# Fitting a minibinder to a DUF4326 protein

A methionine, with its flexible, sulfur-bearing side chain, marks this site on a DUF4326 domain-containing protein from Planomonospora. Around it lie helical leucines and isoleucines, bordered by acidic residues. The binder is a helical protein of 73 residues. All structures and binding effects described here are computational predictions, not measurements.

Target sequence: MTTAPPPRRVHRRTGDDLAPGTVWVGDGSRWATPFLPGQRIDRDSPLWPYIAAGVPGGTRGLRALTPADAAQTAALYLDWLIEQPALMLRLDQLAGRDLACACRRPRADRPDHCHGRILLGMANDLPDDDAQPEDSAYRAEATEEGDER

Starting binder: MSKEEIIRRLYRLYGVMRASGFYSPERKEEARREFIELVREIRRRNGSVLSPEELRILRRLLRFFGVSEEAAR

Modelled complex:
Amino acid sequence: MTTAPPPRRVHRRTGDDLAPGTVWVGDGSRWATPFLPGQRIDRDSPLWPYIAAGVPGGTRGLRALTPADAAQTAALYLDWLIEQPALMLRLDQLAGRDLACACRRPRADRPDHCHGRILLGMANDLPDDDAQPEDSAYRAEATEEGDER
Amino acid sequence: MSKEEIIRRLYRLYGVMRASGFYSPERKEEARREFIELVREIRRRNGSVLSPEELRILRRLLRFFGVSEEAAR
Repeated sequence: MTTAPPPRRVHRRTGDDLAPGTVWVGDGSRWATPFLPGQRIDRDSPLWPYIAAGVPGGTRGLRALTPADAAQTAALYLDWLIEQPALMLRLDQLAGRDLACACRRPRADRPDHCHGRILLGMANDLPDDDAQPEDSAYRAEATEEGDER
Repeated sequence: MSKEEIIRRLYRLYGVMRASGFYSPERKEEARREFIELVREIRRRNGSVLSPEELRILRRLLRFFGVSEEAAR
């Protein structure tokens, strides 16, 4: 009658040995996030539609957008992931398993703004207790056309 | 609407279902309306072009959104 412990997101370094049943979802895996805080996304990037979709008033005249923080990159990962059928069809392989990545170590007293937390919740049908309104996740800094730095 | 677009939308809606704990009720209701339109399009084509895996996904979405195939006429 004892239930198994609920699966968790765990912090590991790339290349660490993993406990049996733990799945690496960080860099080098199919689950890796393409979104990084502070990393510019140019208008011709295949990632552009995801970050541009949340900009109030549209993106006319903007050459690039930059995610501001980890919370925004996690929200972008969610919107990108649901557009990836090859990953979505494999999502059930993560169910019941701890997910390891190099993101900030999770703690119970703060939000976990990591793509691994997104995967954990989706694979196990868990709510995101730290969820924010979808439109607040698009706090990207904009680079205007012709404003090269 | 092309077969490829129908399948793309089906998988995207499956993604919204799996991510429902991260989305607002408004986003979920928008997805439900989009799903009803997609079911109508699939029925106009007599359900042709869906693989067995795609049909399983469709059935899961019907249960999740509470939509009868007959009611989506």

Initially, the binder's first helix lies across the site, with its Ala19 and Phe22 against that methionine, target Met122. Each round mutates the reference, meaning the best binder so far, and is judged against it.

## Round 1: p.Ile57Val

Binder Ile57, in the third helix, only grazes target Leu89. Shortening it leaves predicted binding essentially unchanged, and the reference stays. Although the binder shifts, valine grazes the same leucine, so the missing carbon probably contributed little.

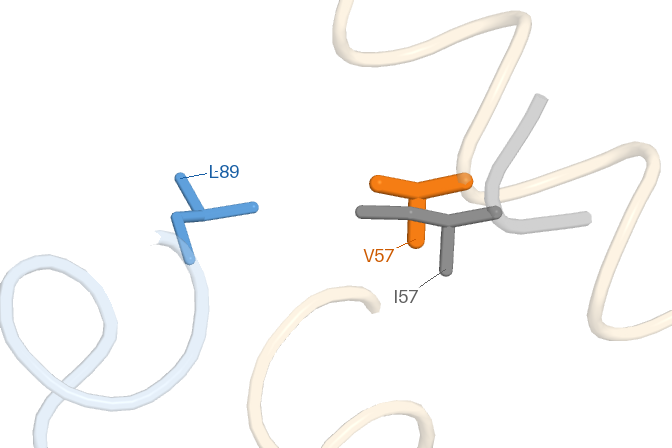
The p.Ile57Val mutation beside target Leu89, with the old side chain gray, the new one orange and target residues blue. The close-ups each come from a single predicted structure, whose polar contacts are dashed; the text counts only contacts that most of the models share.

## Round 2: p.Tyr14Met

Binder Tyr14, in the first helix, rests against target Met88. The predicted effect is strongly negative, and tyrosine stays. No reliable binding arrangement emerges. Methionine is hydrophobic, but may be a poor substitute for a broad, rigid ring.

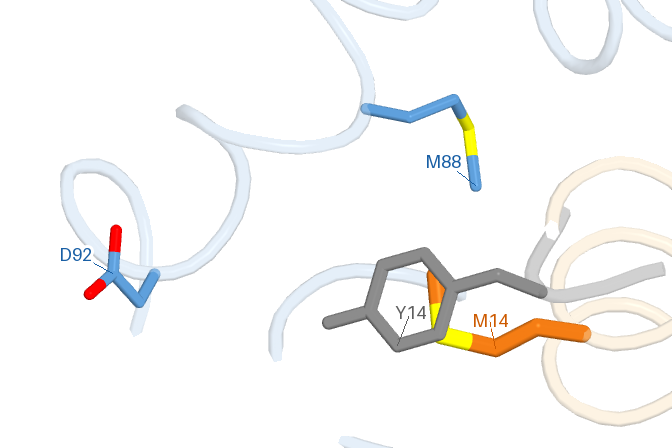
The p.Tyr14Met mutation with target Met88 and Asp92.

## Round 3: p.Tyr23Phe

Binder Tyr23, in the loop after the first helix, lies against target Leu78 and Glu134 and hydrogen-bonds to Asp79. Removing its hydroxyl is predicted to strengthen binding, and this variant becomes the reference. The binder shifts, and Phe23 keeps target Leu78 and Glu134 while adding Ile82. Better nonpolar packing apparently outweighs the lost hydrogen bond.

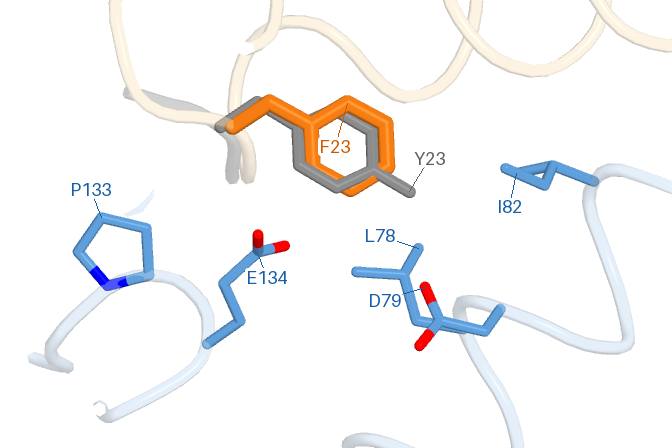
The p.Tyr23Phe mutation with target Leu78, Asp79, Ile82 and Glu134.

## Round 4: p.Gly21Glu

Binder Gly21, late in the first helix, brushes target Asp128. Glutamate is predicted to weaken binding greatly and is not kept. It finds no stable partner, and the binder moves. Its Tyr11 trades target Pro85 for Met88, its Arg18 trades Met88 for Met122, and its Arg12 pairs with Glu83, while its Phe22 loses Ile118. An unpaired charge near an acidic loop may be the cost in this setting.

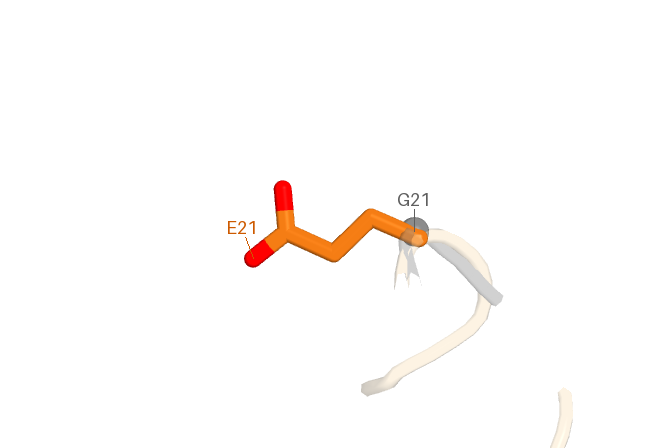
The p.Gly21Glu mutation, with the old binder overlaid on the new pose and no target residue near enough to draw.

## Round 5: p.Arg27Pro

Binder Arg27, in the second helix, forms salt bridges with target Asp79 and Glu134. Predicted binding falls sharply, so the reference stands. The variant cannot be placed with confidence. Proline removes the positive charge and may also disturb the helix.

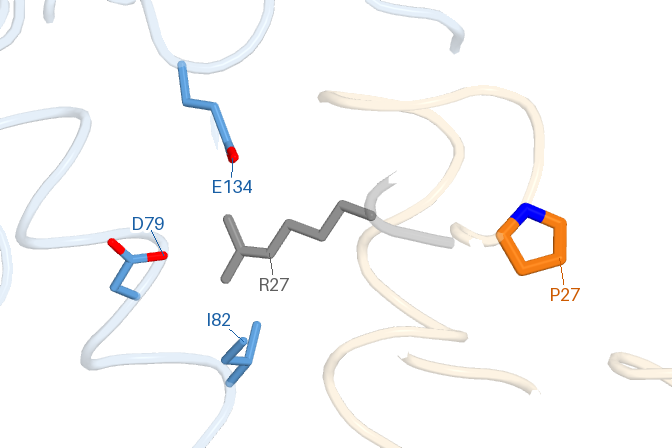
The p.Arg27Pro mutation, overlaid on the reference pose, with target Asp79, Ile82 and Glu134.

## Round 6: p.Tyr11Pro + p.Ala19Ser + p.Phe22Lys + p.Ile57Val

Binder Tyr11 covers target Pro85 and Leu89, Ala19 meets Met122, and Ile57 skims Leu89. Binder Phe22 nestles among target Leu78, Ile118, Gly121, Met122 and Asp128. Together the mutations have a large negative predicted effect and are dropped. No dependable complex results. A proline within a helix and a charge in a hydrophobic patch are both plausible causes, but neither is isolated.

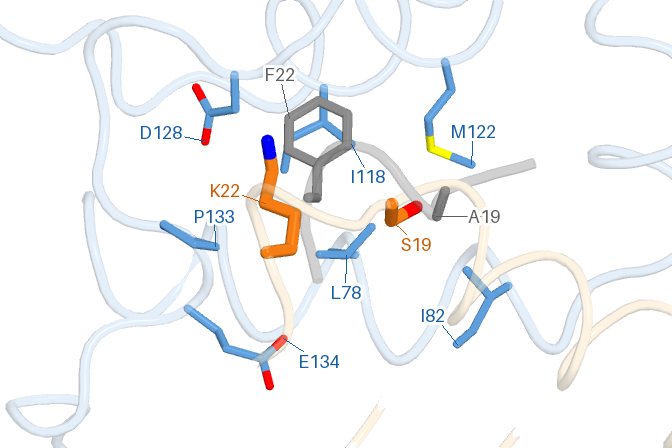
The p.Phe22Lys and p.Ala19Ser mutations, overlaid on the reference pose, with target Leu78, Ile82, Ile118 and Met122.

## Round 7: p.Tyr14Met

In the current reference, binder Tyr14 leans on target Leu89. Methionine is again predicted to weaken binding severely and is set aside. The binder's position becomes uncertain, as in round 2, suggesting that the tyrosine matters whichever hydrophobic neighbor it meets.

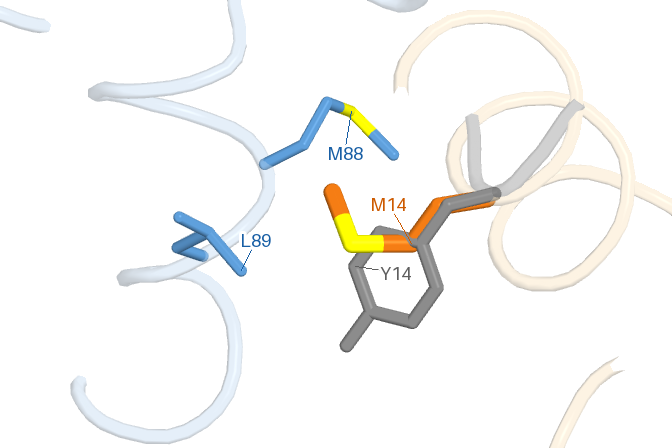
The p.Tyr14Met mutation, overlaid on the reference pose, with target Met88 and Leu89.

## Round 8: p.Phe23His

Binder Phe23 contacts target Leu78, Ile82 and Glu134. With histidine, the predicted effect is heavily negative, and phenylalanine remains. No convincing fit is found. The order of phenylalanine, then tyrosine, then histidine suggests a preference for a nonpolar six-membered ring.

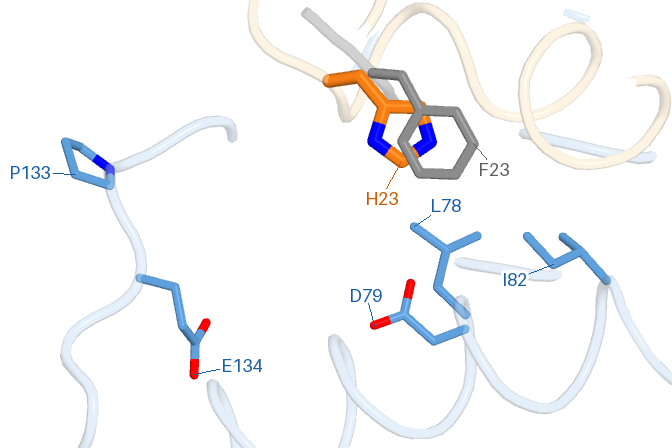
The p.Phe23His mutation with target Leu78, Asp79, Ile82 and Glu134.

## Round 9: p.Gly21Thr + p.Phe22Ser + p.Arg27Ala + p.Glu53Arg

Binder Gly21 and the third helix's Glu53 lightly touch target Asp128 and Leu89, respectively. Binder Phe22 fills the patch around target Met122, and Arg27 pairs with Asp79 and Glu134. The set is predicted to weaken binding substantially and is discarded. Its placement is unresolved. Losing both ring and salt bridges could explain this, though individual effects cannot be separated.

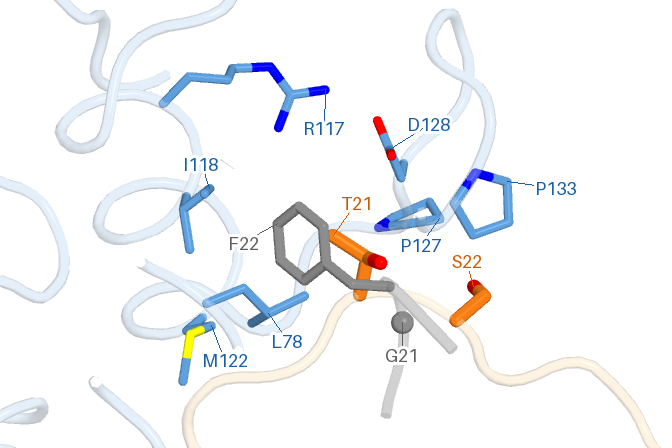
The p.Phe22Ser and p.Gly21Thr mutations, overlaid on the reference pose, with target Leu78, Ile118, Met122 and Asp128.

## Round 10: p.Tyr14Phe + p.Val16Tyr + p.Phe22Met + p.Glu53Val

Binder Tyr14 sits against target Leu89 and Phe22 against the Met122 patch, while Val16 and Glu53 just reach target Ile82 and Leu89, respectively. A large negative effect is predicted, leaving the reference in place. No trustworthy arrangement appears. The new side chains are all largely hydrophobic, so shape may matter too, but no single mutation can be blamed.

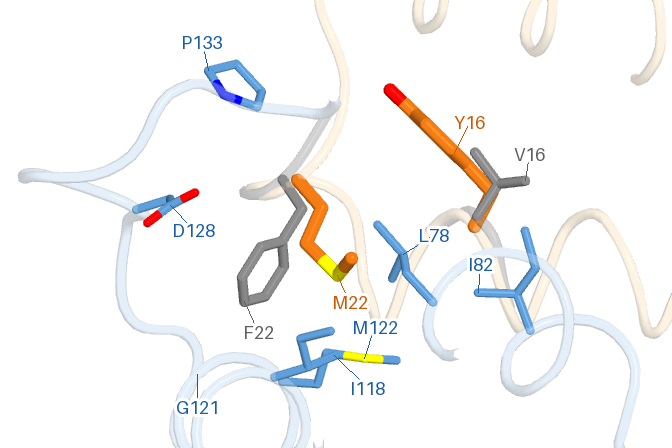
The p.Phe22Met and p.Val16Tyr mutations, overlaid on the reference pose, with target Leu78, Ile82, Ile118 and Met122.

## Round 11: p.Arg27Tyr

Binder Arg27 bridges target Asp79 and Glu134. Tyrosine is predicted to weaken binding markedly and is not adopted. The complex is left ill-defined. Tyrosine offers bulk and suits a helix better than proline, which points to the lost charge as the shared problem.

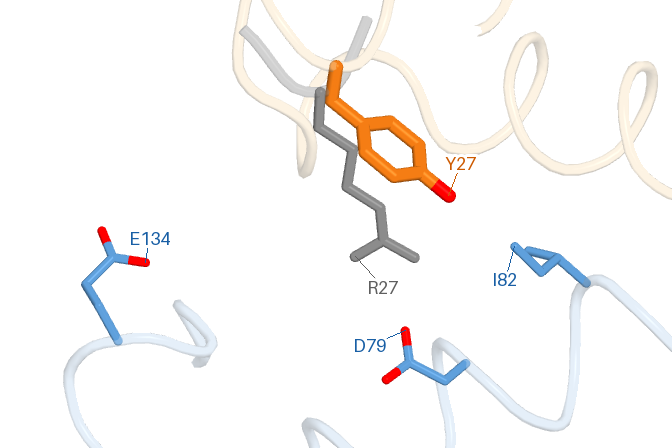
The p.Arg27Tyr mutation with target Asp79, Ile82 and Glu134.

## Round 12: p.Arg27Glu

This mutation reverses the binder's charge facing target Asp79 and Glu134. The predicted effect is strongly negative, and arginine is retained. Again no credible placement emerges. Repulsion is likely, although the neutral replacements suggest that losing the attraction is enough.

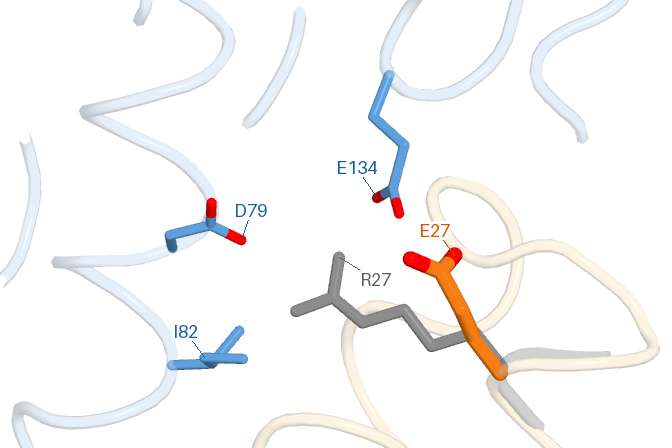
The p.Arg27Glu mutation, overlaid on the reference pose, with target Asp79, Ile82 and Glu134.

## Round 13: p.Phe22Pro

Binder Phe22 ends the first helix, its ring against target Leu78, Ile118 and Met122. Predicted binding drops steeply, and the reference holds. The variant has no well-defined position. Every replacement tried here removes the ring, a likely common cause, though proline may also strain the backbone.

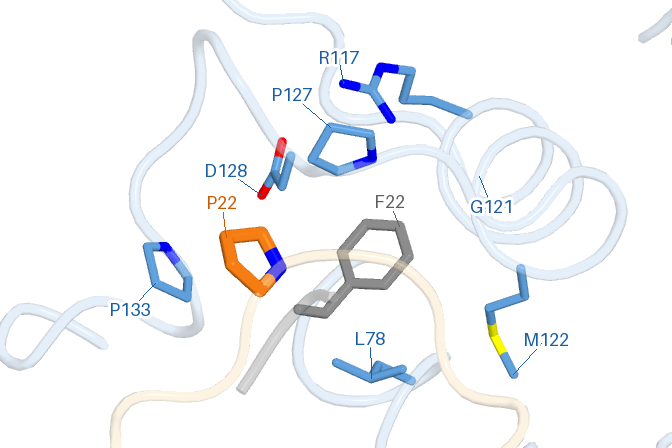
The p.Phe22Pro mutation, overlaid on the reference pose, with target Leu78, Gly121 and Met122.

## Round 14: p.Ala19Gly

Binder Ala19 presses its methyl group against target Met122. The predicted effect of removing it is positive, making this the new reference. Gly19 only brushes the methionine, while binder Arg12 gains packing against target Ile82 and a salt bridge with Glu83. The freed space may let the helix settle more favorably.

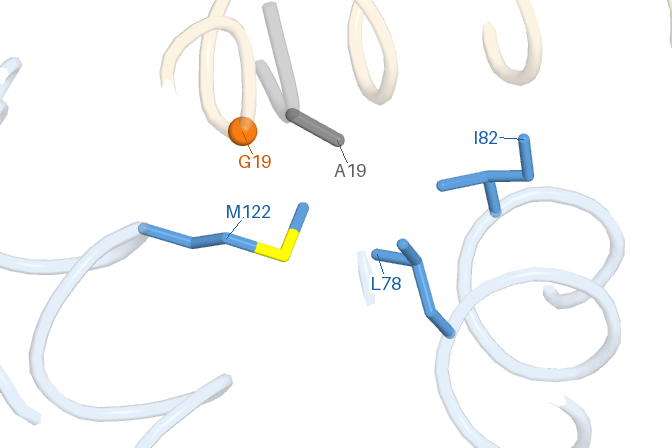
The p.Ala19Gly mutation with target Leu78, Ile82 and Met122.

## Round 15: p.Ile7Glu + p.Gly21Glu + p.Glu34Asp + p.Ala72Leu

Binder Gly21 now grazes target Pro127, while Ile7, Glu34 and Ala72 make no lasting target contact. The combination is predicted to strengthen binding and becomes the reference. The binder shifts, its Glu21 forming a salt bridge with target Arg117 and its Phe22 packing against that arginine, while its Tyr14 leaves target Met88. The other new residues remain without steady partners.

Unlike in round 4, the glutamate finds a countercharge. Gly19 or the accompanying mutations may permit this, and the gain cannot be credited to Glu21 alone.

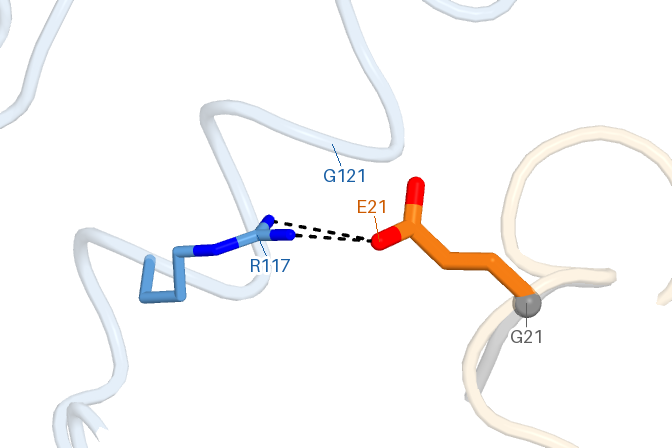
The p.Gly21Glu mutation, with the old binder overlaid on the new pose, beside target Arg117 and Gly121.

## Round 16: p.Glu70Asp

Binder Glu70, in the terminal loop, has no steady target partner. The predicted effect is about neutral, and the reference is kept. In a shifted arrangement, Asp70 skims target Thr143, binder Arg32 meets target Tyr138, and binder Arg63 hydrogen-bonds to the backbone of target Ala131. These peripheral contacts seem to add little.

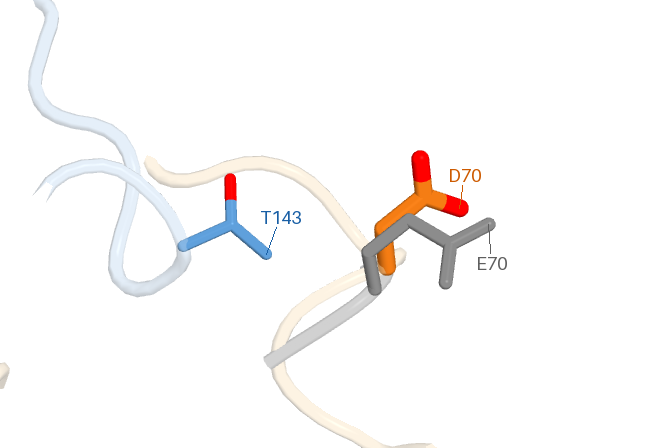
The p.Glu70Asp mutation, with the old binder overlaid on the new pose, beside target Thr143.

## The resulting design

The best design comes from round 15 and carries p.Ile7Glu + p.Ala19Gly + p.Gly21Glu + p.Tyr23Phe + p.Glu34Asp + p.Ala72Leu. Its interface is modelled with confidence, and it is predicted to bind far better than the starting design.

Final binder: MSKEEIERRLYRLYGVMRGSEFFSPERKEEARRDFIELVREIRRRNGSVLSPEELRILRRLLRFFGVSEEALR

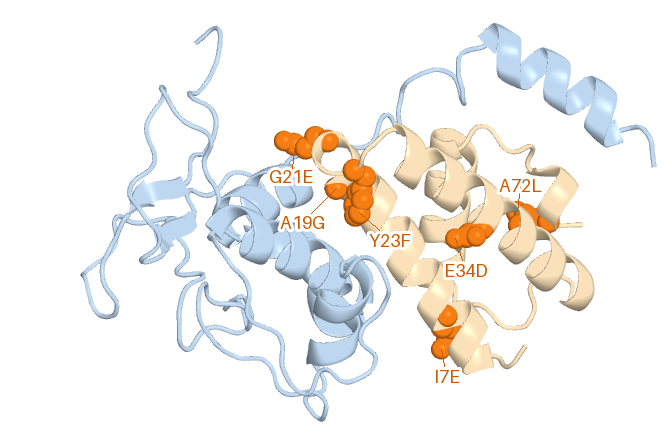
The final complex, with the target pale blue, the binder pale orange and side chains that differ from the start as orange spheres.

## What the target wants

The predictions favor a nonpolar aromatic center: binder Phe22 against target Leu78, Ile118 and Met122, and binder Phe23 against target Leu78 and Ile82. Nearby, glycine is preferred to alanine at binder position 19. Binder Tyr11 covers target Pro85 and Leu89, and Tyr14 seems worth keeping, although the final contacts do not explain why.

Around this center, the predictions favor arginines facing the target's acids. Binder Arg27 pairs with target Asp79, Arg12 with Glu83, Arg18 with Asp92, and Arg60 and Arg63 with Asp129. Of these, only Arg27 is tested by mutation. Binder Arg18 also hydrogen-bonds to the backbone of target Met122 and Ala123. Glutamate at binder position 21 appears suitable only when it can reach target Arg117.

The binder changes to avoid, on these predictions, are removing the ring at 22, losing the positive charge at 27, and placing histidine at 23 or methionine at 14.